Target, a MafI family immunity protein from Microbulbifer (possibly one domain of it): MSTINMEYLIKEGRELLQNLEDLASSYHVKSDMHEKLSWETVGIGGMLSQLVSGSELTYSLISSNLEKEWGQELVDSHPDLFKRVYRFRDAYYRAKNT

Starting antibody Fv: VH: DVQLKQSGPGLVQPSQSLSITCTVSGFQEELAFWHWVRQSPGKGLEWLGVIAQRPTAPYNAAFISRLTISKDNSKSQVFFKMNSLQANDTGIYYCGRVSIDDVQIYWGQGTSVTVSS VL: DIQMTQTTSSLSASLGDRVTISCRASQDIYDITNWYQQKPDGTVKLLIYYTDNLQSGVPSRFSGSGSGTDYSLTISNLEQEDIATYFCQQNSDRSFTFGGGTKLEIK

Co-folded model of the target and the binder:
């Protein structure tokens, strides 16, 4: 059922948002890590709002290289979160293109 | 309905800091984004930054060196602070709230800021 | 930054007219465009989101259209309360850029 898959995608997006916000807030405001995580938070927020309500709060990421956006230091520090973000973005693009 | 009320000084001297508090009342959804925008005669509307429900805040690159956006979730308040104001920072500063679950954007009434010379 | 251009800064029309306000992006913004109304008292409201979706509570005489780099807001059957300045905004990148605005006046 397509609604069941969408429900799980939205739930994952909400959890990612919270986890990204929490992680970003653990870094100094204006630090490189805070900036990267804050922009990821805004990007996931925009994708999630598009899925839930059709609103566009922020930019829509199109075929970006997530490894480049995060950089090796952030990926190595948070590999499980990186994988979750990668999978969510991939699922979002598949849902949007269907 | 959600309402946003802004407070802060209307007159600021050059090189001083501007502080605005945006207080939300009414129903408040857990997942929301708070934007700050200003309007000036010479530059029209400019996006300044955004903060998520938790205190993460990316900024417009042009303002990153002197702008801080923060929140106090227990008081339903969002704070805007901009340092080193000059005459061209004169304008109307708005907070706006957008919920993930609602396409409606709620705007504060605006804070008119004049930077005297 | 993506530039949003509203070439018409001011526009006069009569009650009952159909008015179209144009907005052009400096690159493809993938339909991620909003339209806002700013009344003379300074209050700002969202009218149209994601190019052509009418915000709840906005009269059906407002509509949006466009794709790629070219977008427009149309007001049919112009009413006195439509005196305002209209702004487009793109959210396709991190700049969140607004158009310069089009001030609508009634003759």
């Amino acid at each position: 059922m397509s609604t069941i898959n969408m429900e799980y995608l939205i739930k994952e997006g909400r959890e990612l948002l919270q986890n990204l916000e929490d992680l970003a807030s653990s870094y100094h405001v204006k630090s490189d890590m805070h900036e990267k995580l804050s922009w990821e938070t805004v990007g996931i927020g925009g994708m999630l709002s598009q899925l839930v309500s059709g609103s566009e709060l922020t930019y829509s990421l199109i075929s970006s290289n997530l490894e480049k956006e995060w950089g090796q230091e952030l990926v190595d520090s948070h590999p499980d979160l990186f994988k979750r973000v990668y999978r969510f973005r991939d699922a979002y693009y598949r849902a949007k293109n269907t | 309905d959600v309402q946003l009320k802004q407070s802060g000084p209307g007159l600021v001297q050059p090189s001083q800091s501007l502080s605005i508090t945006c207080t939300v009342s009414g129903f408040q959804e857990e997942l929301a984004f708070w934007h700050w925008v200003r309007q000036s005669p010479g530059k029209g509307l400019e996006w300044l930054g955004v903060i998520a429900q938790r205190p993460t805040a990316p900024y417009n690159a042009a303002f990153i060196s002197r702008l801080t956006i923060s929140k106090d979730n227990s008081k339903s308040q969002v704070f805007f602070k901009m340092n080193s104001l000059q005459a061209n920072d004169t304008g109307i500063y708005y907070c706006g709230r957008v919920s993930i679950d609602d396409v409606q954007i709620y705007w504060g009434q605006g804070t008119s800021v004049t930077v005297s010379s | 930054d993506i530039q949003m251009t509203q070439t018409t800064s001011s526009l006069s029309a009569s009650l009952g007219d159909r008015v179209t306000i144009s907005c052009r992006a400096s690159q493809d913004i993938y339909d991620i465009t909003n339209w806002y109304q700013q009344k003379p008292d300074g209050t700002v409201k969202l009218l149209i989101y994601y190019t052509d979706n009418l915000q709840s509570g906005v009269p059906s005489r407002f509509s949006g259209s466009g794709s790629g780099t070219d977008y427009s807001l149309t007001i049919s059957n112009l009413e006195q309360e439509d005196i305002a300045t209209y702004f487009c905004q793109q959210n396709s990148d991190r700049s969140f850029t607004f158009g310069g605005g089009t001030k609508l006046e009634i003759k």

The site was largely helical, with loops around Lys30 and Ser55 to Tyr59. It offered charged groups at Arg14, Glu21 and Asp22, and nonpolar surface at Trp39, Val42 and Leu48. Antibody residues are marked heavy or light and numbered sequentially along each chain; unmarked residues belong to the target. All structures, gains, losses and ties described here are computational estimates, not measurements.

The first candidate combined heavy Thr56Asp and heavy Ile100Met, and it underperformed the starting sequence by a wide margin in silico. Heavy Thr56 had rested against Glu21 and Ala24, while heavy Ile100 lay against Leu48, Ser49 and Val52 and made a backbone hydrogen bond to Ser53. The mutant could not be placed reliably. Either a new acid beside Glu21 or the loss of isoleucine's branched shape could have been responsible.

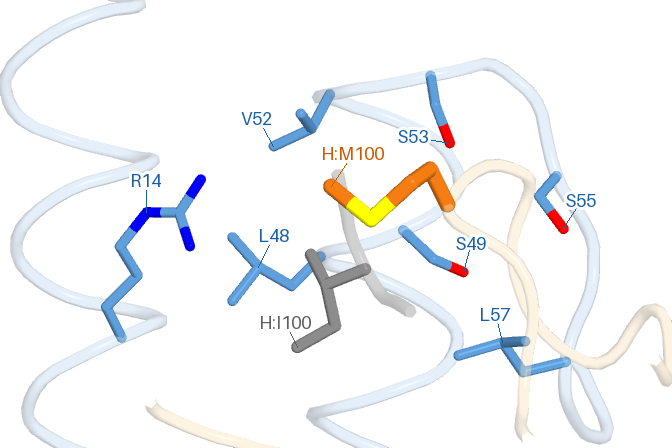
Heavy Ile100Met overlaid on the parent pose near Leu48, Ser49 and Val52, with the old side chain gray, the new one orange and target residues blue. Dashes in these pictures mark polar contacts in a single prediction; only those that persist from model to model count as bonds in the text.

Heavy Tyr59Trp with heavy Val98Leu underperformed in silico. Heavy Tyr59 had only grazed Lys30 and Trp39, and heavy Val98 had leaned on Leu57. Both mutations added bulk, which may have crowded the interface, but the new pose was too uncertain to tell.

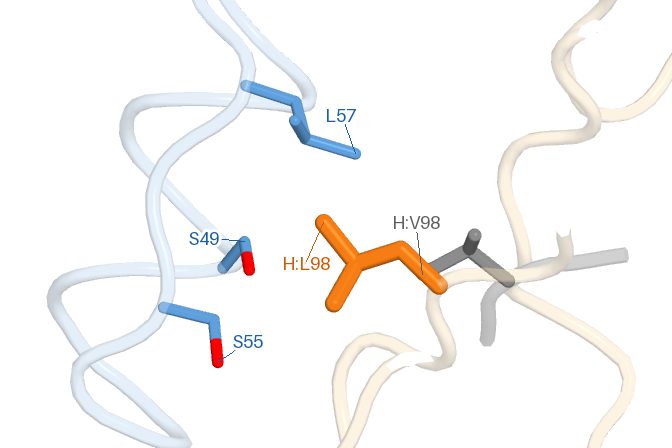
Heavy Val98Leu with Ser49, Ser55 and Leu57.

Pairing heavy Leu31Ile with light Phe96Trp gave a candidate that badly underperformed in silico. The original residues had made only marginal contact, heavy Leu31 with Arg14 and light Phe96 with Val42, Thr58 and Tyr59. The larger indole was the more drastic change, although without a dependable pose neither mutation could be blamed.

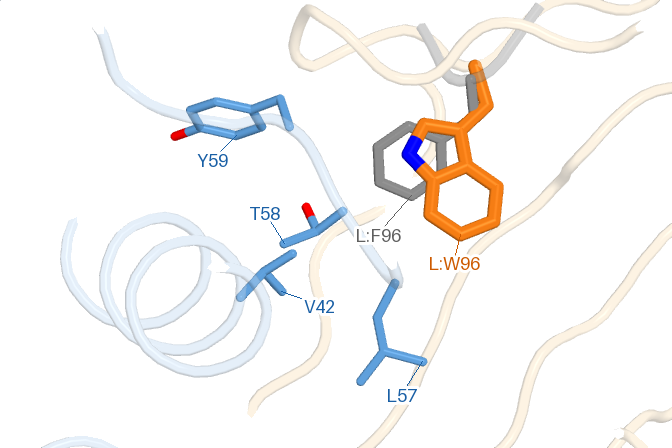
Light Phe96Trp overlaid on the parent pose near Val42, Leu57, Thr58 and Tyr59.

Light Arg94Tyr and light Phe96His together fell far below the parent sequence in silico. Light Arg94 had lain against Trp39, an arrangement that can favor a cation beside an aromatic ring. The candidate removed that charge and made the ring at light 96 more polar, and its binding mode was unresolved.

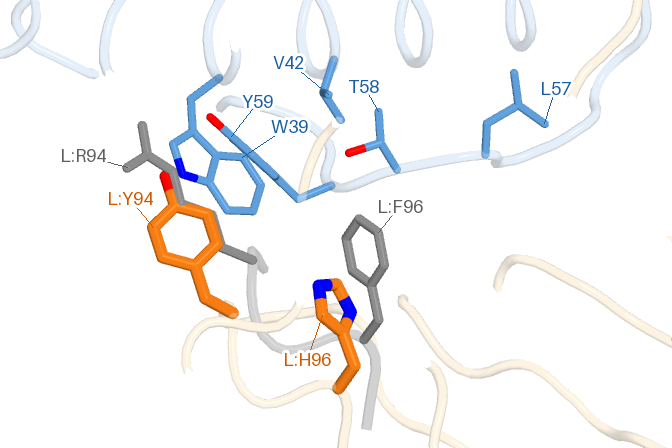
Light Arg94Tyr and Phe96His overlaid on the parent pose near Trp39, Val42 and Tyr59.

A candidate carrying heavy Phe33Leu, light Asn91Tyr and light Phe96Gly underperformed severely in silico. Heavy Phe33 had covered Val42 and Gly45, while light Asn91 skimmed the stretch from Glu56 to Ser60. No trustworthy pose emerged. Removing two phenyl rings near Val42 may have left nonpolar surface uncovered.

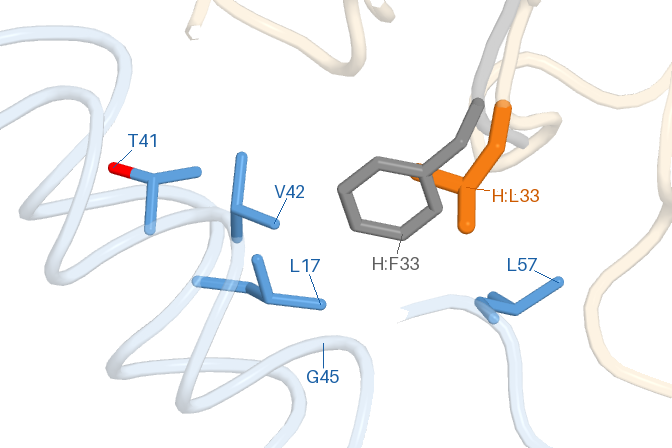
Heavy Phe33Leu overlaid on the parent pose near Thr41, Val42 and Gly45.

Heavy Thr56Ile, heavy Ile100Ala and light Ser92Tyr were tested together and greatly underperformed in silico. Alanine would lack the reach of heavy Ile100 toward Leu48 and Val52, and isoleucine removed a hydroxyl near Glu21. Light Ser92 had just brushed Tyr59 and Ser60. The mutant's placement was uncertain, and the three effects could not be separated.

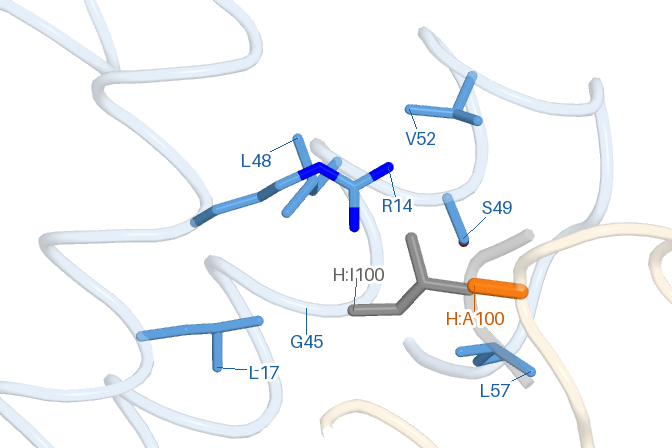
Heavy Ile100Ala overlaid on the parent pose near Leu48, Ser49 and Val52.

Heavy Thr56Asp alone also underperformed heavily in silico. No reliable pose was obtained, but the threonine's position against Glu21 suggested repulsion between carboxylates. This mutation was enough to account for the first candidate's loss, leaving the effect of heavy Ile100Met unknown.

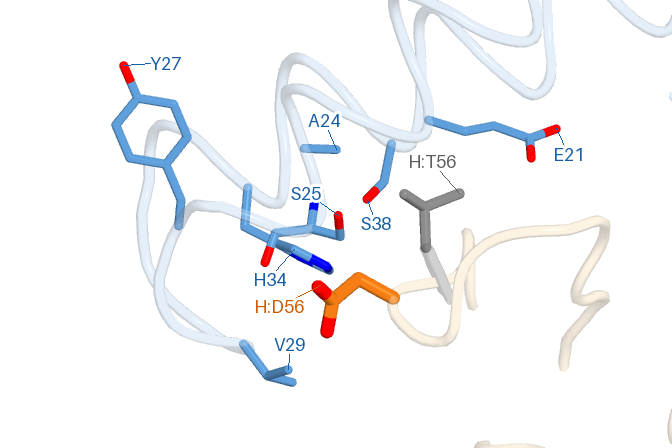
Heavy Thr56Asp overlaid on the parent pose near Glu21, Ala24 and His34.

With heavy Asp101His, light Tyr30Thr and light Arg94Tyr, the candidate trailed far behind the parent sequence in silico. The mutations removed the acid that formed a salt bridge with Arg14, the ring against Ile62 and the arginine against Trp39, respectively. Losing the charge pair was a plausible cost, though no dependable structure supported that reading.

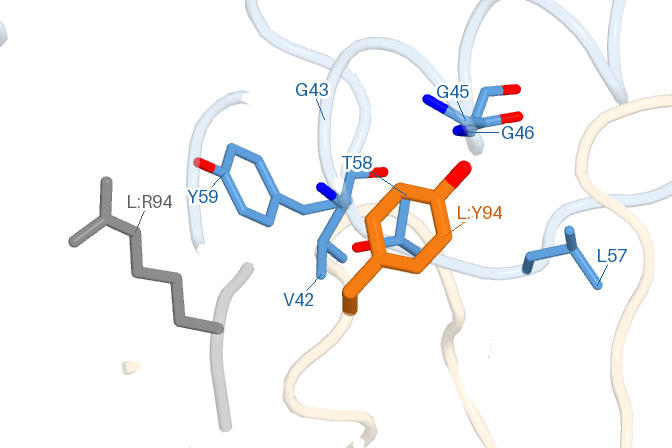
Light Arg94Tyr overlaid on the parent pose near Val42, Gly46 and Tyr59.

The combination of light Tyr30Val, light Tyr50Leu and light Phe96Asn underperformed in silico. Light Tyr50 had contacted Gln50 and hydrogen-bonded to Lys96, and a leucine side chain cannot form such a bond. Three aromatic rings disappeared at once, and the new contacts could not be assigned with confidence.

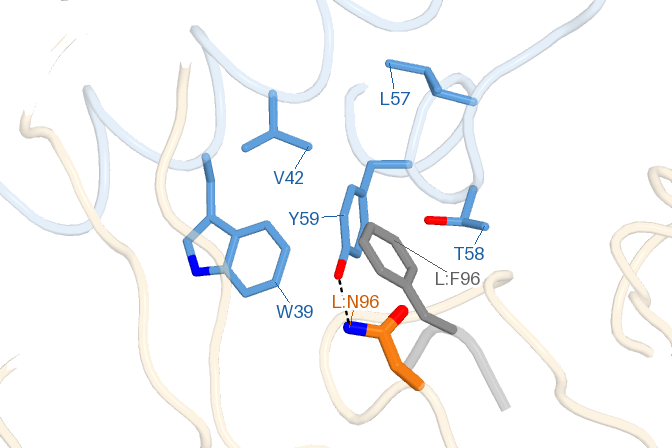
Light Phe96Asn with Trp39, Val42, Thr58 and Tyr59.

Light Asn91Lys, tested singly, underperformed sharply in silico. The asparagine had sat at the edge of contact with Glu56 through Ser60. Despite the nearby glutamate, lysine yielded no credible pose, perhaps because a charged amine was hard to accommodate so close to Leu57.

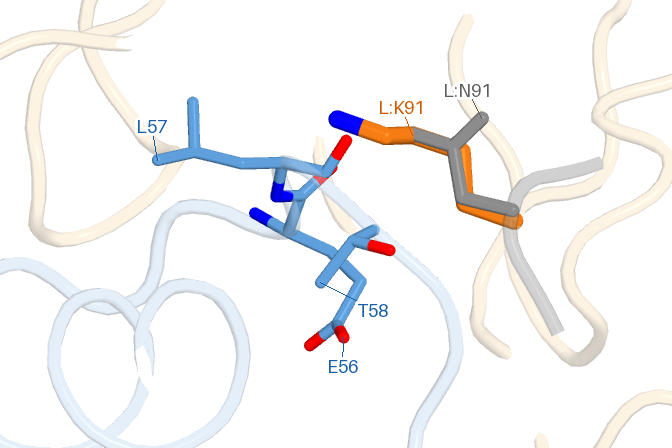
Light Asn91Lys overlaid on the parent pose near Glu56, Leu57 and Thr58.

Heavy Ala52Leu with light Asp52Lys outperformed the starting sequence in silico and became the parent sequence. Heavy Ala52 had scarcely reached Glu21 and Thr41, whereas leucine settled against Leu17 and Glu21. Light 52 made no steady target contact with either side chain. Elsewhere, heavy Phe33 gained contact with Thr58 and heavy Thr56 with His34, while light Tyr49 left Gly54. Filling space along the helix seemed the likelier benefit, but the mutations were not tested apart.

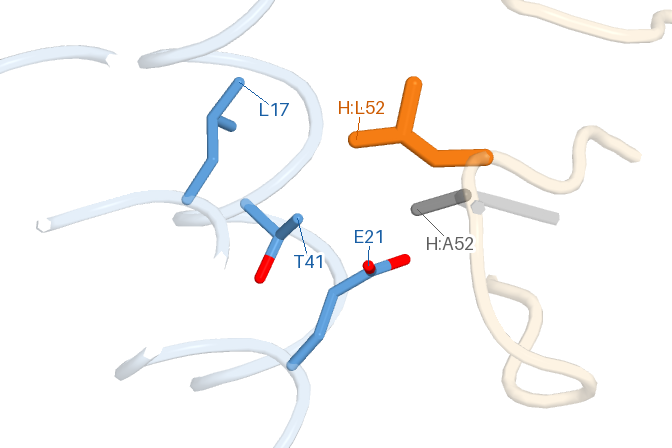
Heavy Ala52Leu with Leu17, Glu21 and Thr41.

Heavy Ser99Arg plus light Asn34Gln substantially underperformed the new parent sequence in silico. Heavy Ser99 had been just within reach of Ser49, and light Asn34 of Glu56 and Leu57. Both replacements were longer and may not have fitted, though the uncertain pose left this a guess.

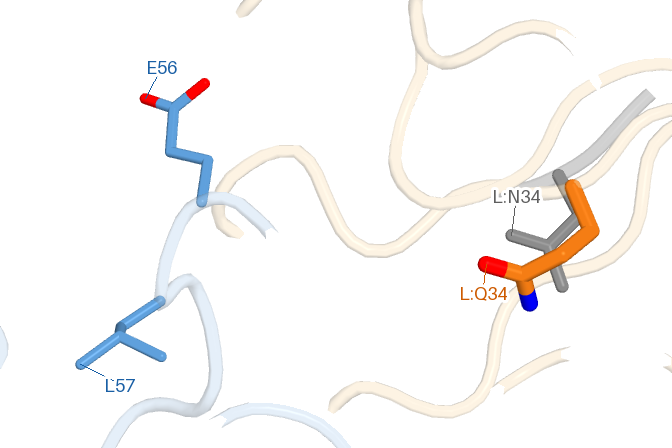
Light Asn34Gln with Glu56 and Leu57.

The candidate with heavy Thr56Ser, light Asp31Asn and light Asn91Phe outperformed the parent sequence in silico, and all three mutations were kept. The pose shifted. Heavy 56 moved from Ser25 and His34 to Ala24, and light 31, now uncharged, came into faint contact with Glu56 and Thr58. Light Asn91 had hydrogen-bonded to the backbones of Leu57 and Ser60 and rested on Thr58; phenylalanine merely grazed Tyr59.

In the shifted complex, light Tyr30 gained a backbone hydrogen bond to Thr58, light Tyr50 bonded to the backbone of Gly46, and heavy Val103 met Ser49. Heavy Phe33 left Thr58, heavy Val98 left Leu57, and heavy Ile100 lost its bond to Ser53. The gain may have reflected this overall reseating more than any one side chain.

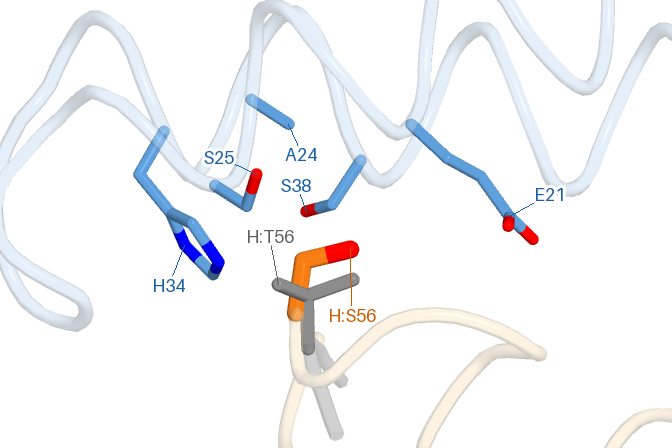
Heavy Thr56Ser with Glu21, Ala24, Ser25 and His34.

On its own, heavy Leu31Ile outperformed the parent sequence in silico and was carried forward. Leucine had hardly met Arg14 and Leu17, but isoleucine fitted against both, suggesting that branching nearer the backbone suited this spot. Heavy Leu52 also reached Val42, heavy Arg54 reached Gln18 and heavy Tyr59 reached Lys30. This cast suspicion on light Phe96Trp in the earlier pairing, although the background had since changed.

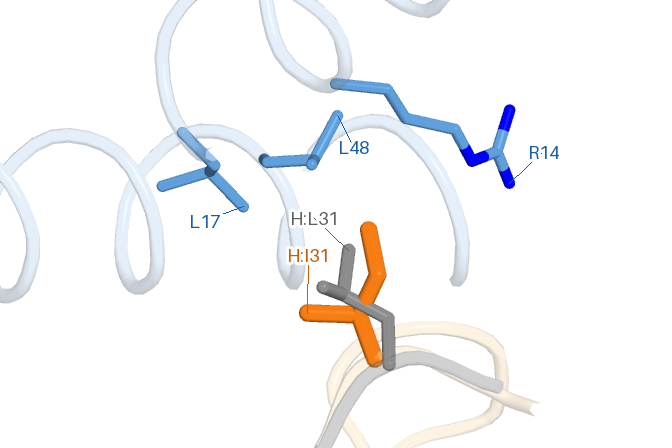
Heavy Leu31Ile with Arg14, Leu17 and Leu48.

Heavy Pro58Val and light Tyr30Ser jointly outperformed the parent sequence in silico and replaced it. Valine kept proline's contacts with Ser38 and Trp39. Serine retained the backbone hydrogen bond and contact with Thr58 but gave up Ser60, and heavy Arg54 lost Gln18. The contacts did not explain the improvement.

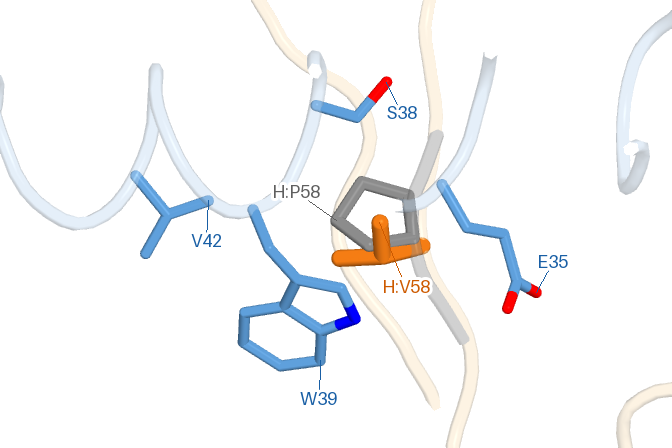
Heavy Pro58Val with Glu35, Ser38, Trp39 and Val42.

Heavy Ser56Asp with light Phe91Tyr underperformed by a large margin in silico. The serine had been hydrogen-bonded to Glu21; aspartate bonded to His34 instead and brought its negative charge close to Glu21. Heavy Leu52 lost Val42, and heavy Ala57 lost a backbone hydrogen bond to His34. Light 91 only brushed Tyr59 with either ring. Given the earlier result for aspartate alone, repulsion was the likely cause.

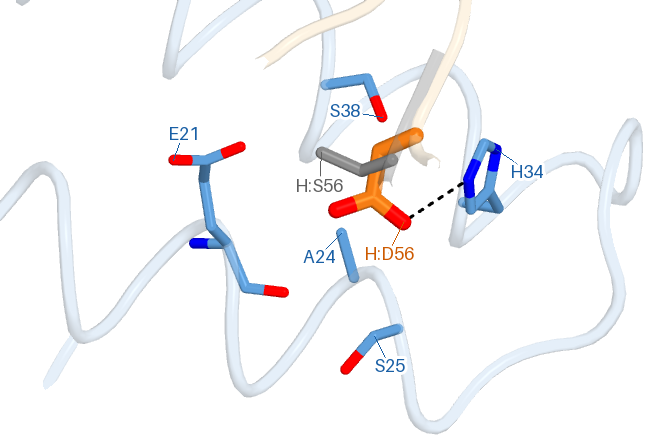
Heavy Ser56Asp with Glu21, Ala24 and His34.

Heavy Ser56Thr with light Lys52Arg roughly matched the parent sequence in silico and was not adopted. Threonine preserved the hydrogen bond to Glu21, added another through the backbone, and nestled against Glu21, Ala24, Ser25 and His34. However, heavy Ala57 lost its bond to His34, which may have offset those additions. Either basic residue at light 52 stayed at the fringe of Glu56.

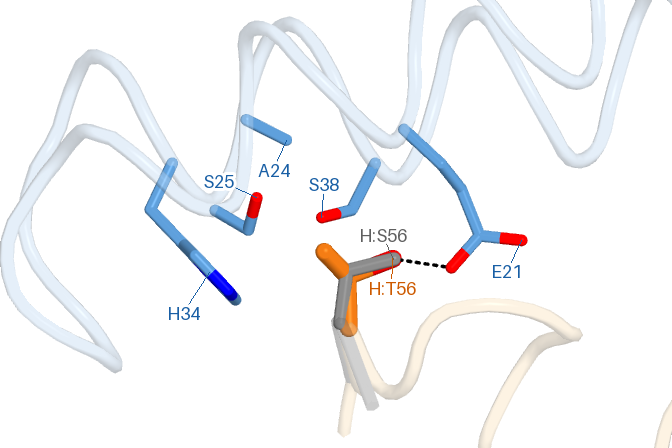
Heavy Ser56Thr with Glu21, Ala24, Ser25 and His34.

Heavy Leu52Met performed about level with the parent sequence in silico, and leucine was retained. Both side chains lay against Glu21, Ser38, Thr41 and Val42, suggesting that the space accepted either nonpolar shape.

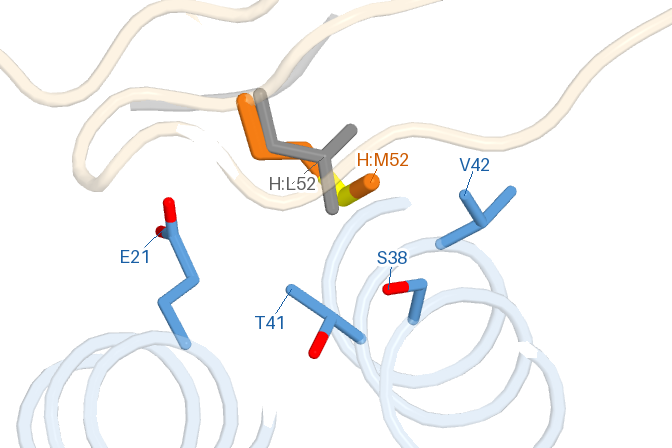
Heavy Leu52Met with Glu21, Ser38, Thr41 and Val42.

The best design carried heavy Leu31Ile, Ala52Leu, Thr56Ser and Pro58Val, and light Tyr30Ser, Asp31Asn, Asp52Lys and Asn91Phe. It far outperformed the starting sequence in silico, with a confidently predicted interface.

Final sequence: VH: DVQLKQSGPGLVQPSQSLSITCTVSGFQEEIAFWHWVRQSPGKGLEWLGVILQRPSAVYNAAFISRLTISKDNSKSQVFFKMNSLQANDTGIYYCGRVSIDDVQIYWGQGTSVTVSS VL: DIQMTQTTSSLSASLGDRVTISCRASQDISNITNWYQQKPDGTVKLLIYYTKNLQSGVPSRFSGSGSGTDYSLTISNLEQEDIATYFCQQFSDRSFTFGGGTKLEIK

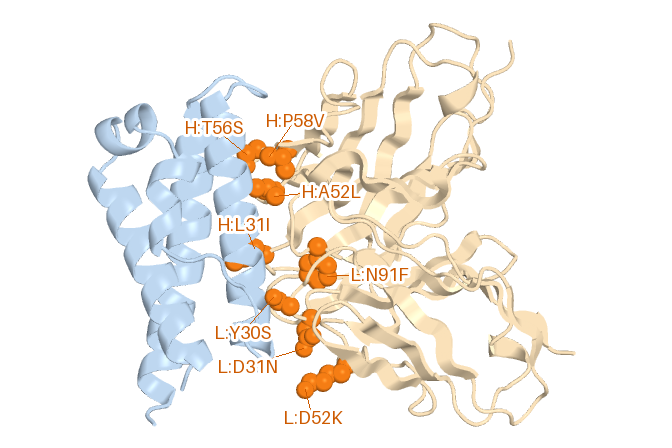
The final complex, with the target pale blue, the binder pale orange and side chains differing from the start shown as orange spheres.

Overall, the predictions favored medium nonpolar side chains against the helices: isoleucine at heavy 31 beside Arg14 and Leu17, and leucine or methionine at heavy 52 beside Thr41 and Val42. Near Glu21 they favored a small hydroxyl residue, serine or threonine, at heavy 56. The modelled interface also kept heavy Ile100 against Leu48 and Ser49, and salt bridges from heavy Arg54 to Asp22 and heavy Asp101 to Arg14. Heavy Trp47, heavy Val58, light Arg94 and light Phe96 surrounded Trp39. Light Tyr50 hydrogen-bonded to Gly46, Ser49 and Tyr59, while light Ser30 held Thr58 through the backbone. These contacts described the final model, but their individual contributions were not isolated.

The clearest things to avoid, according to the predictions, were aspartate at heavy 56 and lysine at light 91. Every candidate that replaced light Arg94, light Phe96 or heavy Ile100 also underperformed in silico, though always alongside other mutations, so the predictions gave tentative support to leaving those residues in place.